Scientist: What does the binder cover on this target, a Nuclear transport factor 2 family protein from Myxococcia?

Colleague: Mostly a face of β-strands, rich in aromatic and other nonpolar side chains. Arginines at the end of a helix border it on one side, and a polar loop with a glutamate on the other. The binder is an 84-residue minibinder that meets this face with its N-terminal loop, its third and fourth helices and the loop between them.

Scientist: Here are the two chains, each numbered from its first residue.

Target: MSRLAALVASAFALAGCGEKFIPNTDVEDTEDNRKVIEYCEQYRVALEARDVARLLSMTAEDYYEDGGSPSGEDDYDRAGLEERLRSRFQRVEAVRYDIRYRRVVYFPDRVEVYYSYYGRFQVAGQTPGESLWFSQVGDNRLVLARVPDGFKILSGL

Starting binder: SLDFLWTPDAVRQMLARIRRARVSASAPTRPPAEQAALERLLELFEEVERDGGSPETKREILHIVQDHSETEIGQLFFQWFFSQ

Predicted complex (target, then binder):
Amino acid sequence: MSRLAALVASAFALAGCGEKFIPNTDVEDTEDNRKVIEYCEQYRVALEARDVARLLSMTAEDYYEDGGSPSGEDDYDRAGLEERLRSRFQRVEAVRYDIRYRRVVYFPDRVEVYYSYYGRFQVAGQTPGESLWFSQVGDNRLVLARVPDGFKILSGL
Amino acid sequence: SLDFLWTPDAVRQMLARIRRARVSASAPTRPPAEQAALERLLELFEEVERDGGSPETKREILHIVQDHSETEIGQLFFQWFFSQ
Repeated sequence: MSRLAALVASAFALAGCGEKFIPNTDVEDTEDNRKVIEYCEQYRVALEARDVARLLSMTAEDYYEDGGSPSGEDDYDRAGLEERLRSRFQRVEAVRYDIRYRRVVYFPDRVEVYYSYYGRFQVAGQTPGESLWFSQVGDNRLVLARVPDGFKILSGL
Repeated sequence: SLDFLWTPDAVRQMLARIRRARVSASAPTRPPAEQAALERLLELFEEVERDGGSPETKREILHIVQDHSETEIGQLFFQWFFSQ
């Protein structure tokens, strides 16, 4: 009993000496990671506010989204992003966007932020005064450039 | 209003998405309840394509989507809704 308890305590202590995470994330609590997550929270809040101007101000001038098509027909730049955001927000009455940050990866030229989301959007129903909520879960990757004032989004909106 | 979803073009686009999903690589592992929901959506959208569909038909479509919002069906609906 005491030898088994000691082994369990030792194993628990070793596991307990692991990384400390930023609250409500799977991301290690470091100064650099906190700055990245704080920036991404501004993006999440802007999305919930349906604030197109704010979201665009957070993007880089060379924003580019690969739509996945080999021909590039579904790709879009920053102007295309503006049109998509305005069109999408015109169709909804409210947005809720919950994020669980999973991983932050640093490259010489960029930072990649991987997260899971639970998105909900409210639309007008089929009859006057009626509202409907739809939800979506998924995973996303934001790609960020470093700039003198912090970060700008390169893709993933 | 949701009238933009029920145009002939929008309905044809959703039918194409549903038909592709029915034969996709995920089909063999799809839960029976999800398969049944996808087949019901096909039937309902074909009704809308054929004669515009009743308000009841459209409500049933939206109800199925809400009940299956966190599955493949929810992803199909999201992609379709925002492509219109």

Colleague: Keep one caution in mind: structures and outcomes alike are computed, not measured, so every effect here is a likely but unverified prediction from a structural model.

In the starting pose, binder F78, F81 and F82 on helix 4 cover target F121 and the arginine edge, R88 and R91. Binder L62, V65 and Q66 on helix 3 lie against target F134. Binder S69 and E70, in the loop between, sit by target S135, Y118 and V137.

Scientist: Start on helix 3, with V65M/Q66A. How does that variant compare with the starting design?

Colleague: It comes out ahead in the prediction and becomes the current lead. Binder Q66 gives up a side-chain hydrogen bond to the backbone of target W133, yet A66 still rests against target F134. M65 makes only slight contact with F134, where V65 sat against it. Elsewhere, binder R59 gains a salt bridge with target E130, and H63 a hydrogen bond to it. Perhaps a small nonpolar residue suits the spot beside F134 better than a polar amide, but the two changes come together, so neither earns the credit alone.

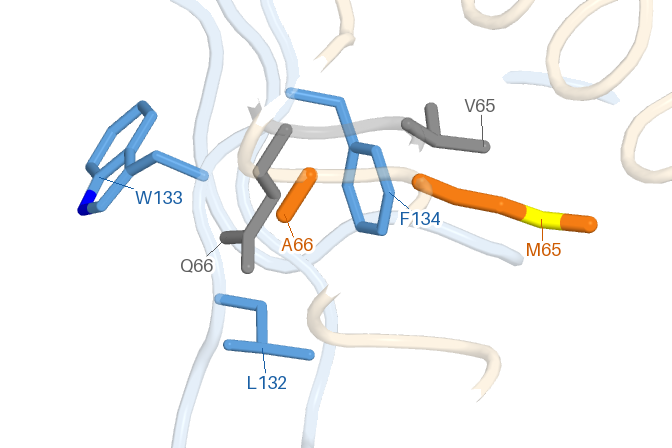
Close-up of V65M and Q66A near target L132, W133 and F134, with the old side chains in gray, the new ones in orange and the target's residues in blue. Dashes in these pictures mark polar contacts in a single prediction; the description keeps to bonds found in a majority of the models.

Scientist: Next, L62N on helix 3 with E70L in the loop that follows, both made on the current lead.

Colleague: That variant ranks far lower, so the lead stays as it is. In the lead, L62 lies against target Q126 and L132, while E70 hydrogen-bonds to target Y118 and touches S135. The model settles on no reliable pose for the variant, so there are no new contacts to read. One plausible reason is a polarity mismatch at both sites: N62 brings an amide to a nonpolar contact, and L70 cannot replace the hydrogen bond of E70.

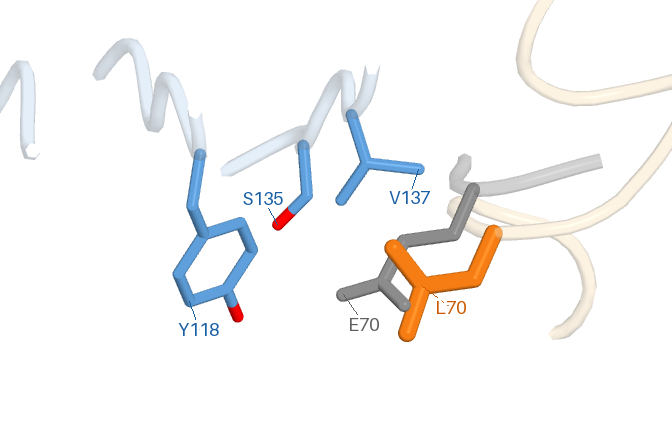
Close-up of E70L with target Y118, S135 and V137.

Scientist: What about W6F in the N-terminal loop, together with S69P in the loop between helices 3 and 4?

Colleague: By the model, it is much less likely to bind than the current lead, which is kept. W6 hydrogen-bonds to target Q126, and F6 makes only marginal contact there. S69 touches target F134 and S135, with its side chain hydrogen-bonded to the backbone of S135 and its own backbone hydrogen-bonded to Q136. P69 keeps only the contact with S135. The likely reason is lost hydrogen bonding, since neither new side chain has a polar group to replace the old one.

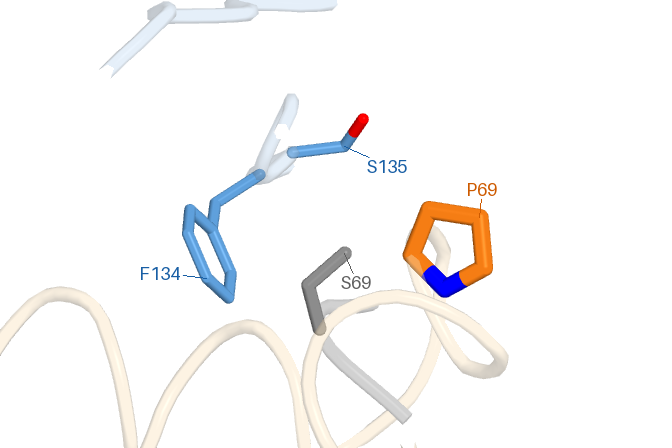
Close-up of S69P with target F134 and S135.

Scientist: Now two aromatics on helix 4: F78I/F82M.

Colleague: Predicted binding is strongly diminished, and the current lead is unchanged. F78 reaches target R88, F121 and Q136, and I78 loses R88. F82 covers R88, R91, V92 and F121, and M82 keeps only R88. My inference is that side chains without a ring cover less of this surface, though the pair cannot show which loss matters more.

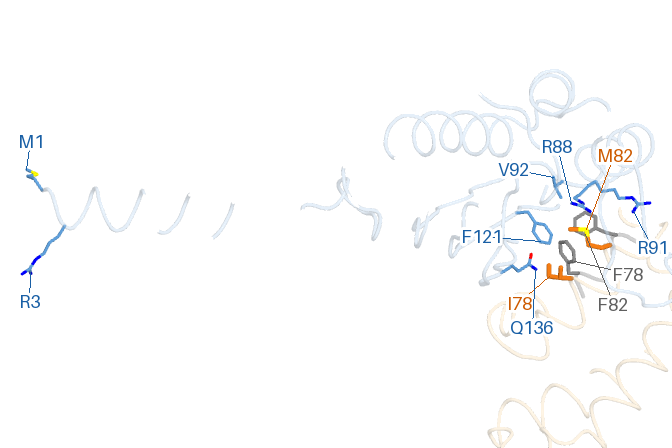
Close-up of F78I and F82M with target R88, R91, V92, F121 and Q136 among the residues drawn.

Scientist: Back to helix 3, then. Does P55E/L62M change the ranking?

Colleague: Yes, it ranks higher and takes over as the current lead. P55 has no steady contact with the target, whereas E55 hydrogen-bonds to target Q126. M62 leaves Q126 and L132 and rests against F134 instead. Nearby, binder R59 now also touches Q126, and H63 lies against E130. A polar side chain facing the polar Q126 is a reasonable explanation, but M62 may contribute as well.

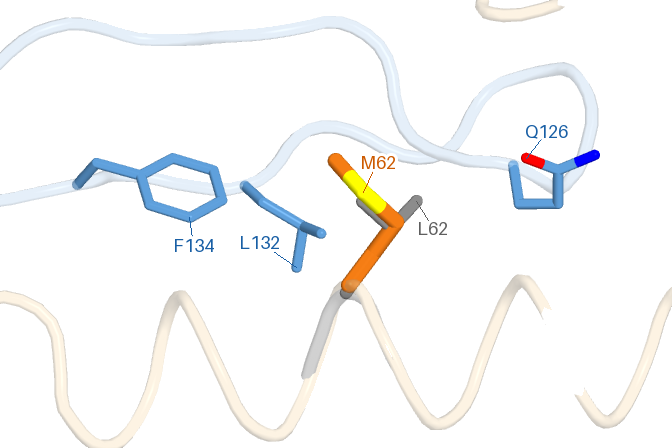
Close-up of L62M with target Q126, L132 and F134.

Scientist: Using that lead, try L2M near the N-terminus and G74E at the start of helix 4.

Colleague: This one falls far behind in the prediction and is not carried forward. M2 shifts from target G125 to A124. At position 74, the backbone hydrogen bond to target Q136 disappears, and the E74 side chain sits against S135 and Q136. Glycine has no side chain, so the added bulk may disturb that close backbone contact. The variant does not separate this from the change at position 2.

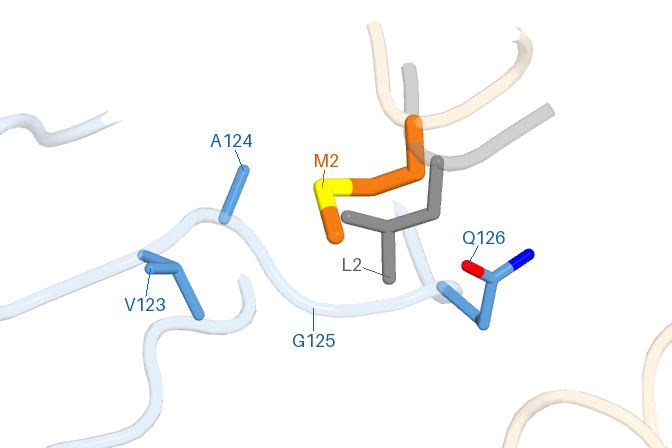
Close-up of L2M with target V123, A124, G125 and Q126.

Scientist: K58R on helix 3 and F81L on helix 4 both look like modest swaps. What happens?

Colleague: The variant is less likely to bind, by the model, and the current lead holds. R58 stays against target Q126, as K58 does. L81 keeps its backbone hydrogen bond to R91 and its contact with that residue, but trades V123 for F121. Farther away, W6 and E55 both lose their hydrogen bonds to Q126. The loss of the aromatic ring at 81 may weaken the fit, although the local contacts change too little to settle it.

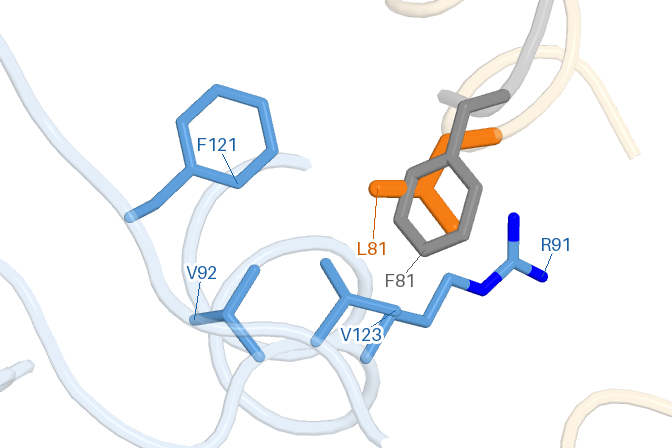
Close-up of F81L with target R91, V92, F121 and V123.

Scientist: And G74V/F82Y, which puts a different side chain at 74 and keeps a ring at 82?

Colleague: It comes out behind, so the lead does not move. V74 loses the backbone hydrogen bond to target Q136 and makes only faint contact with F134, S135 and Q136. Y82 keeps R88 but loses V92 and F121. There are scattered gains, such as A66 reaching L132, but M62 and S69 both lose F134. A likely factor is the tyrosine's added hydroxyl, which is a poor match for the nonpolar surface that F82 covers.

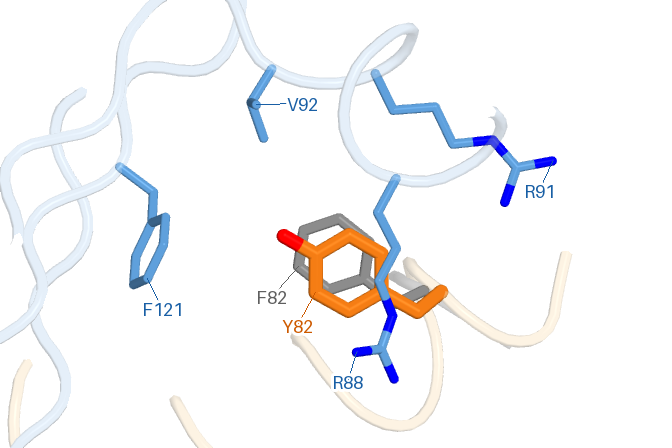
Close-up of F82Y with target R88, R91, V92 and F121.

Scientist: Suppose the tyrosines go one turn earlier on helix 4, as F77Y/F78Y.

Colleague: That variant also ranks lower, and the current lead remains. Y77 keeps the contacts F77 has with target F121 and F134. Y78 keeps F121 and Q136 but loses R88, while L2 gains Q126. These contacts hardly explain the drop; at most, the added hydroxyls may sit poorly against a largely aromatic patch.

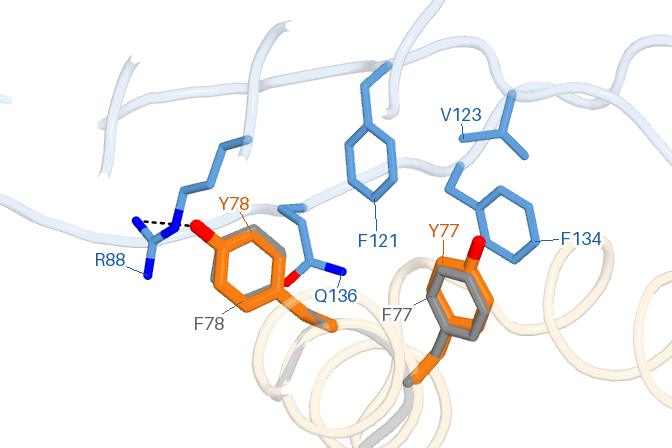
Close-up of F77Y and F78Y with target R88, F121, V123, F134 and Q136.

Scientist: Then F78R/F81Y, with a positive charge at 78 and a hydroxyl at 81?

Colleague: This variant is predicted to boost binding, and it becomes the current lead. R78 still lies against target F121 and Q136 and adds a hydrogen bond to Q136, though it gives up R88. Y81 keeps R91 and V123, and its side chain now hydrogen-bonds to the backbone of R91, in place of the backbone hydrogen bond F81 makes. Both new residues can add polar bonds while holding on to nonpolar contacts, which probably helps. The model does not say how the gain divides between them.

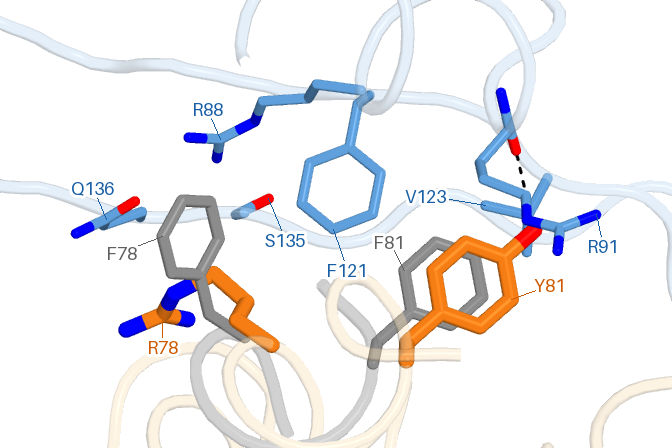
Close-up of F78R and F81Y with target R88, R91, F121, V123, S135 and Q136.

Scientist: On this new lead, what do L2F and R59Y do?

Colleague: They leave the variant far behind in the prediction, and it is dropped. F2 contacts target V123 and A124 but loses G125 and Q126. R59 has a salt bridge with target E130 and lies against Q126, while Y59 makes only weak contact with that loop. W6 and E55 also lose their hydrogen bonds to Q126. Tyrosine carries no positive charge to pair with E130, which is a likely part of the cost.

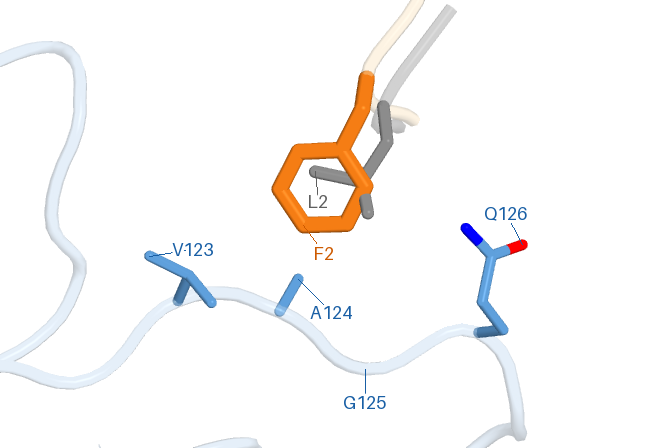
Close-up of L2F with target V123, A124, G125 and Q126.

Scientist: Next is K58Y on helix 3 with E70H in the loop.

Colleague: Predicted binding drops sharply, so the current lead stands. K58 rests against target Q126 and E70 against S135, but the variant has no dependable pose to compare them with. Both changes remove a charged, flexible side chain and add a ring, which may suit these sites badly. The contacts cannot confirm that.

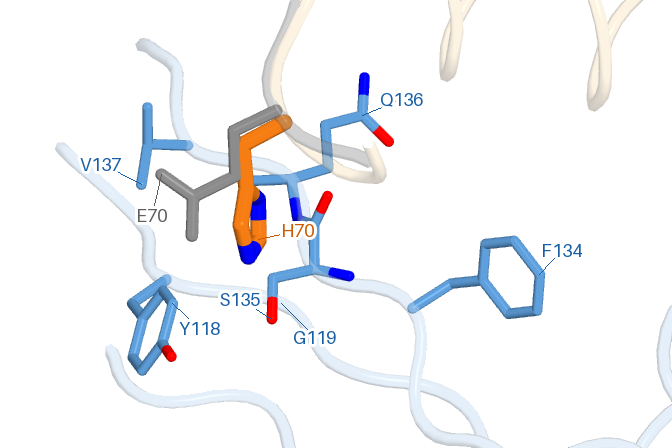
Close-up of E70H, with the variant laid onto the earlier design's pose, near target Y118, G119, F134, S135, Q136 and V137.

Scientist: Does position 70 take a tyrosine any better, in E70Y/F77V?

Colleague: No, this variant is far less likely to bind, by the model, and the lead is kept. Again the pose is too uncertain to interpret. What is at stake is the contact of E70 with target S135 and that of F77 with F121 and F134. Valine is smaller than phenylalanine and has no ring, so it probably covers those two aromatics less well, but E70Y could be just as responsible.

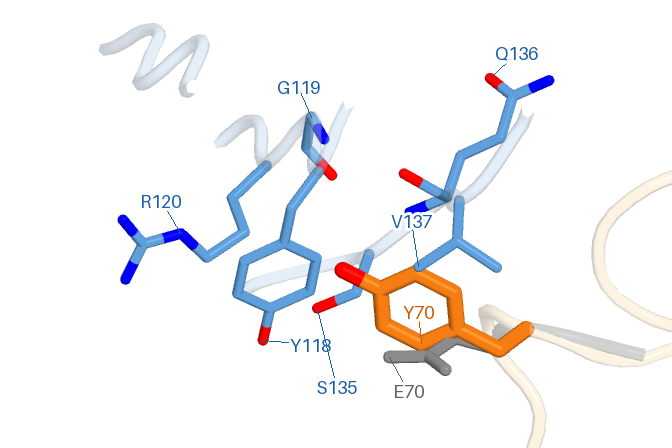
Close-up of E70Y, with the variant laid onto the earlier design's pose, near target Y118, G119, R120, S135, Q136 and V137.

Scientist: Now W6S with R59K, which keeps the positive charge at 59.

Colleague: It ranks far lower, and the current lead is untouched. The binder settles in a different pose, where neither S6 nor K59 has a steady contact with the target. The hydrogen bond from W6 to target Q126 is gone, as is the salt bridge from R59 to E130. Because the whole binder moves, the contacts don't show which change is to blame, only that keeping the charge at 59 is not enough in this pair.

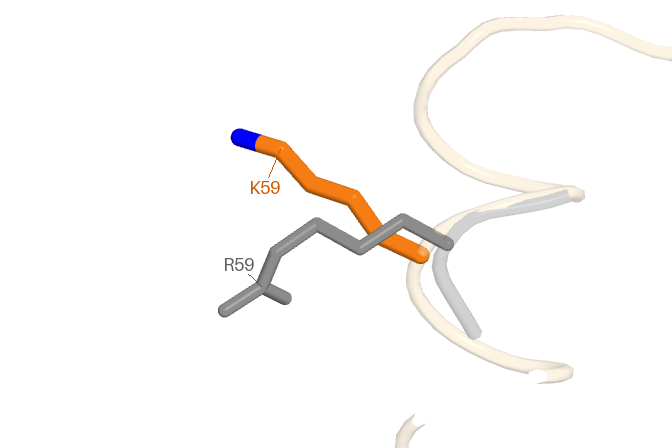
Close-up of R59K, with the old binder laid onto the new pose and no target residue close enough to be drawn.

Scientist: What about M65F on helix 3 and F82D on helix 4?

Colleague: The variant comes out far behind the current lead, which continues. F65 still rests against target F134, as M65 does. D82, however, has no steady contact, while F82 covers R88, R91, V92 and F121. A short, charged side chain is a likely misfit for the nonpolar part of that site, despite the arginines nearby. M65F is not tested alone, so it isn't cleared.

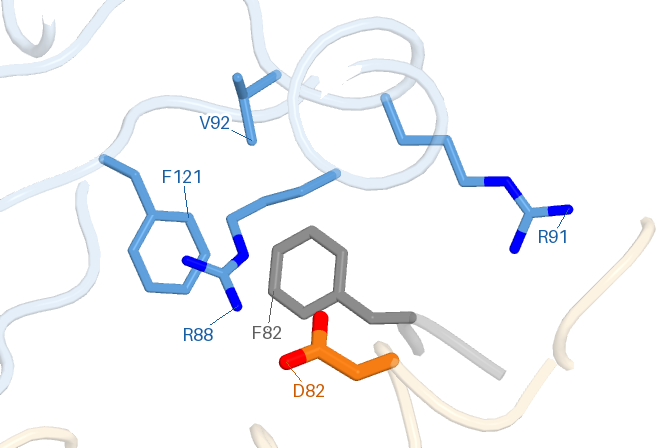
Close-up of F82D with target R88, R91, V92 and F121.

Scientist: Try A66M and R78Y, then, a larger residue on helix 3 and a ring back at 78.

Colleague: That is predicted to diminish binding greatly, and the lead stays put. M66 keeps target F134 and adds L132. Y78 keeps F121 and Q136 but lacks the hydrogen bond R78 makes to Q136. G74 and Q75 each gain a hydrogen bond to Q136, while R59 loses its salt bridge with E130. The losses of polar and charged pairing may outweigh the gains, but the contacts alone don't account for so large a drop.

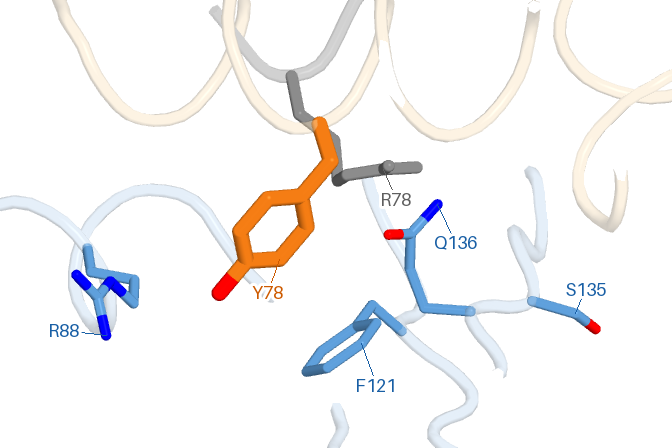
Close-up of R78Y with target R88, F121, S135 and Q136.

Scientist: And S69N with F82L?

Colleague: It ranks far below the current lead and is not adopted. The binder moves to another pose: N69 hydrogen-bonds with target N24, and L82 lies against I22, R34, I37 and E38. The original contacts of S69 with F134 and S135, and of F82 with the arginine edge and F121, are lost. Leucine may hold the aromatic site less firmly than phenylalanine, though S69N could equally be behind the shift.

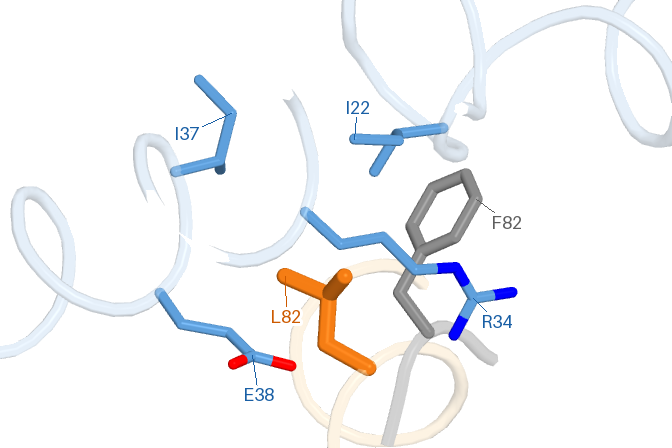
Close-up of F82L, with the old binder laid onto the new pose, near target I22, R34, I37 and E38.

Scientist: So which design is the overall best?

Colleague: The one carrying P55E, L62M, V65M, Q66A, F78R and F81Y, which ranks far above the starting design in the prediction.

Final binder: SLDFLWTPDAVRQMLARIRRARVSASAPTRPPAEQAALERLLELFEEVERDGGSEETKREIMHIMADHSETEIGQLFRQWYFSQ

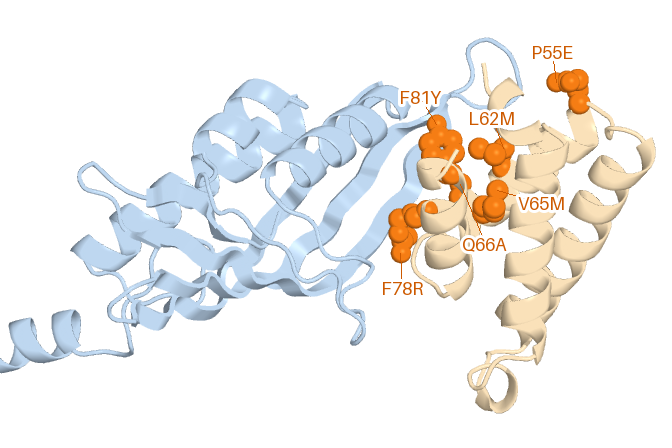
The whole final complex, with the target in pale blue, the binder in pale orange and the side chains that differ from the start as orange spheres.

Scientist: What does this target want from a binder, then?

Colleague: The predictions favor three groups of contacts. On helix 4, they favor phenylalanine at 82 against target R88, R91, V92 and F121; methionine, tyrosine, aspartate and leucine all rank lower there, though always alongside another change. Phenylalanine at 77 suits F121 and F134. Position 81 does best with tyrosine, which keeps a ring and bonds to the backbone of R91. Position 78 favors arginine, which combines contact with F121 and a hydrogen bond to Q136.

On helix 3, they favor small or flexible nonpolar residues facing F134, with alanine at 66 and methionine at 65. Around the polar loop, W6 and E55 hydrogen-bond to target Q126, K58 rests against it, and R59 pairs with E130. Lysine at 59 fails in its one trial, so charge alone may not be enough.

In the connecting loop, S69 and E70 are best left alone, as is G74, where both side chains tried go with a lost backbone bond to Q136. Avoid trading the ring at 82 for something smaller or polar, and avoid giving up the polar partners of Q126 and E130. Since every variant pairs two changes, these are leanings about positions, not proof for any single residue.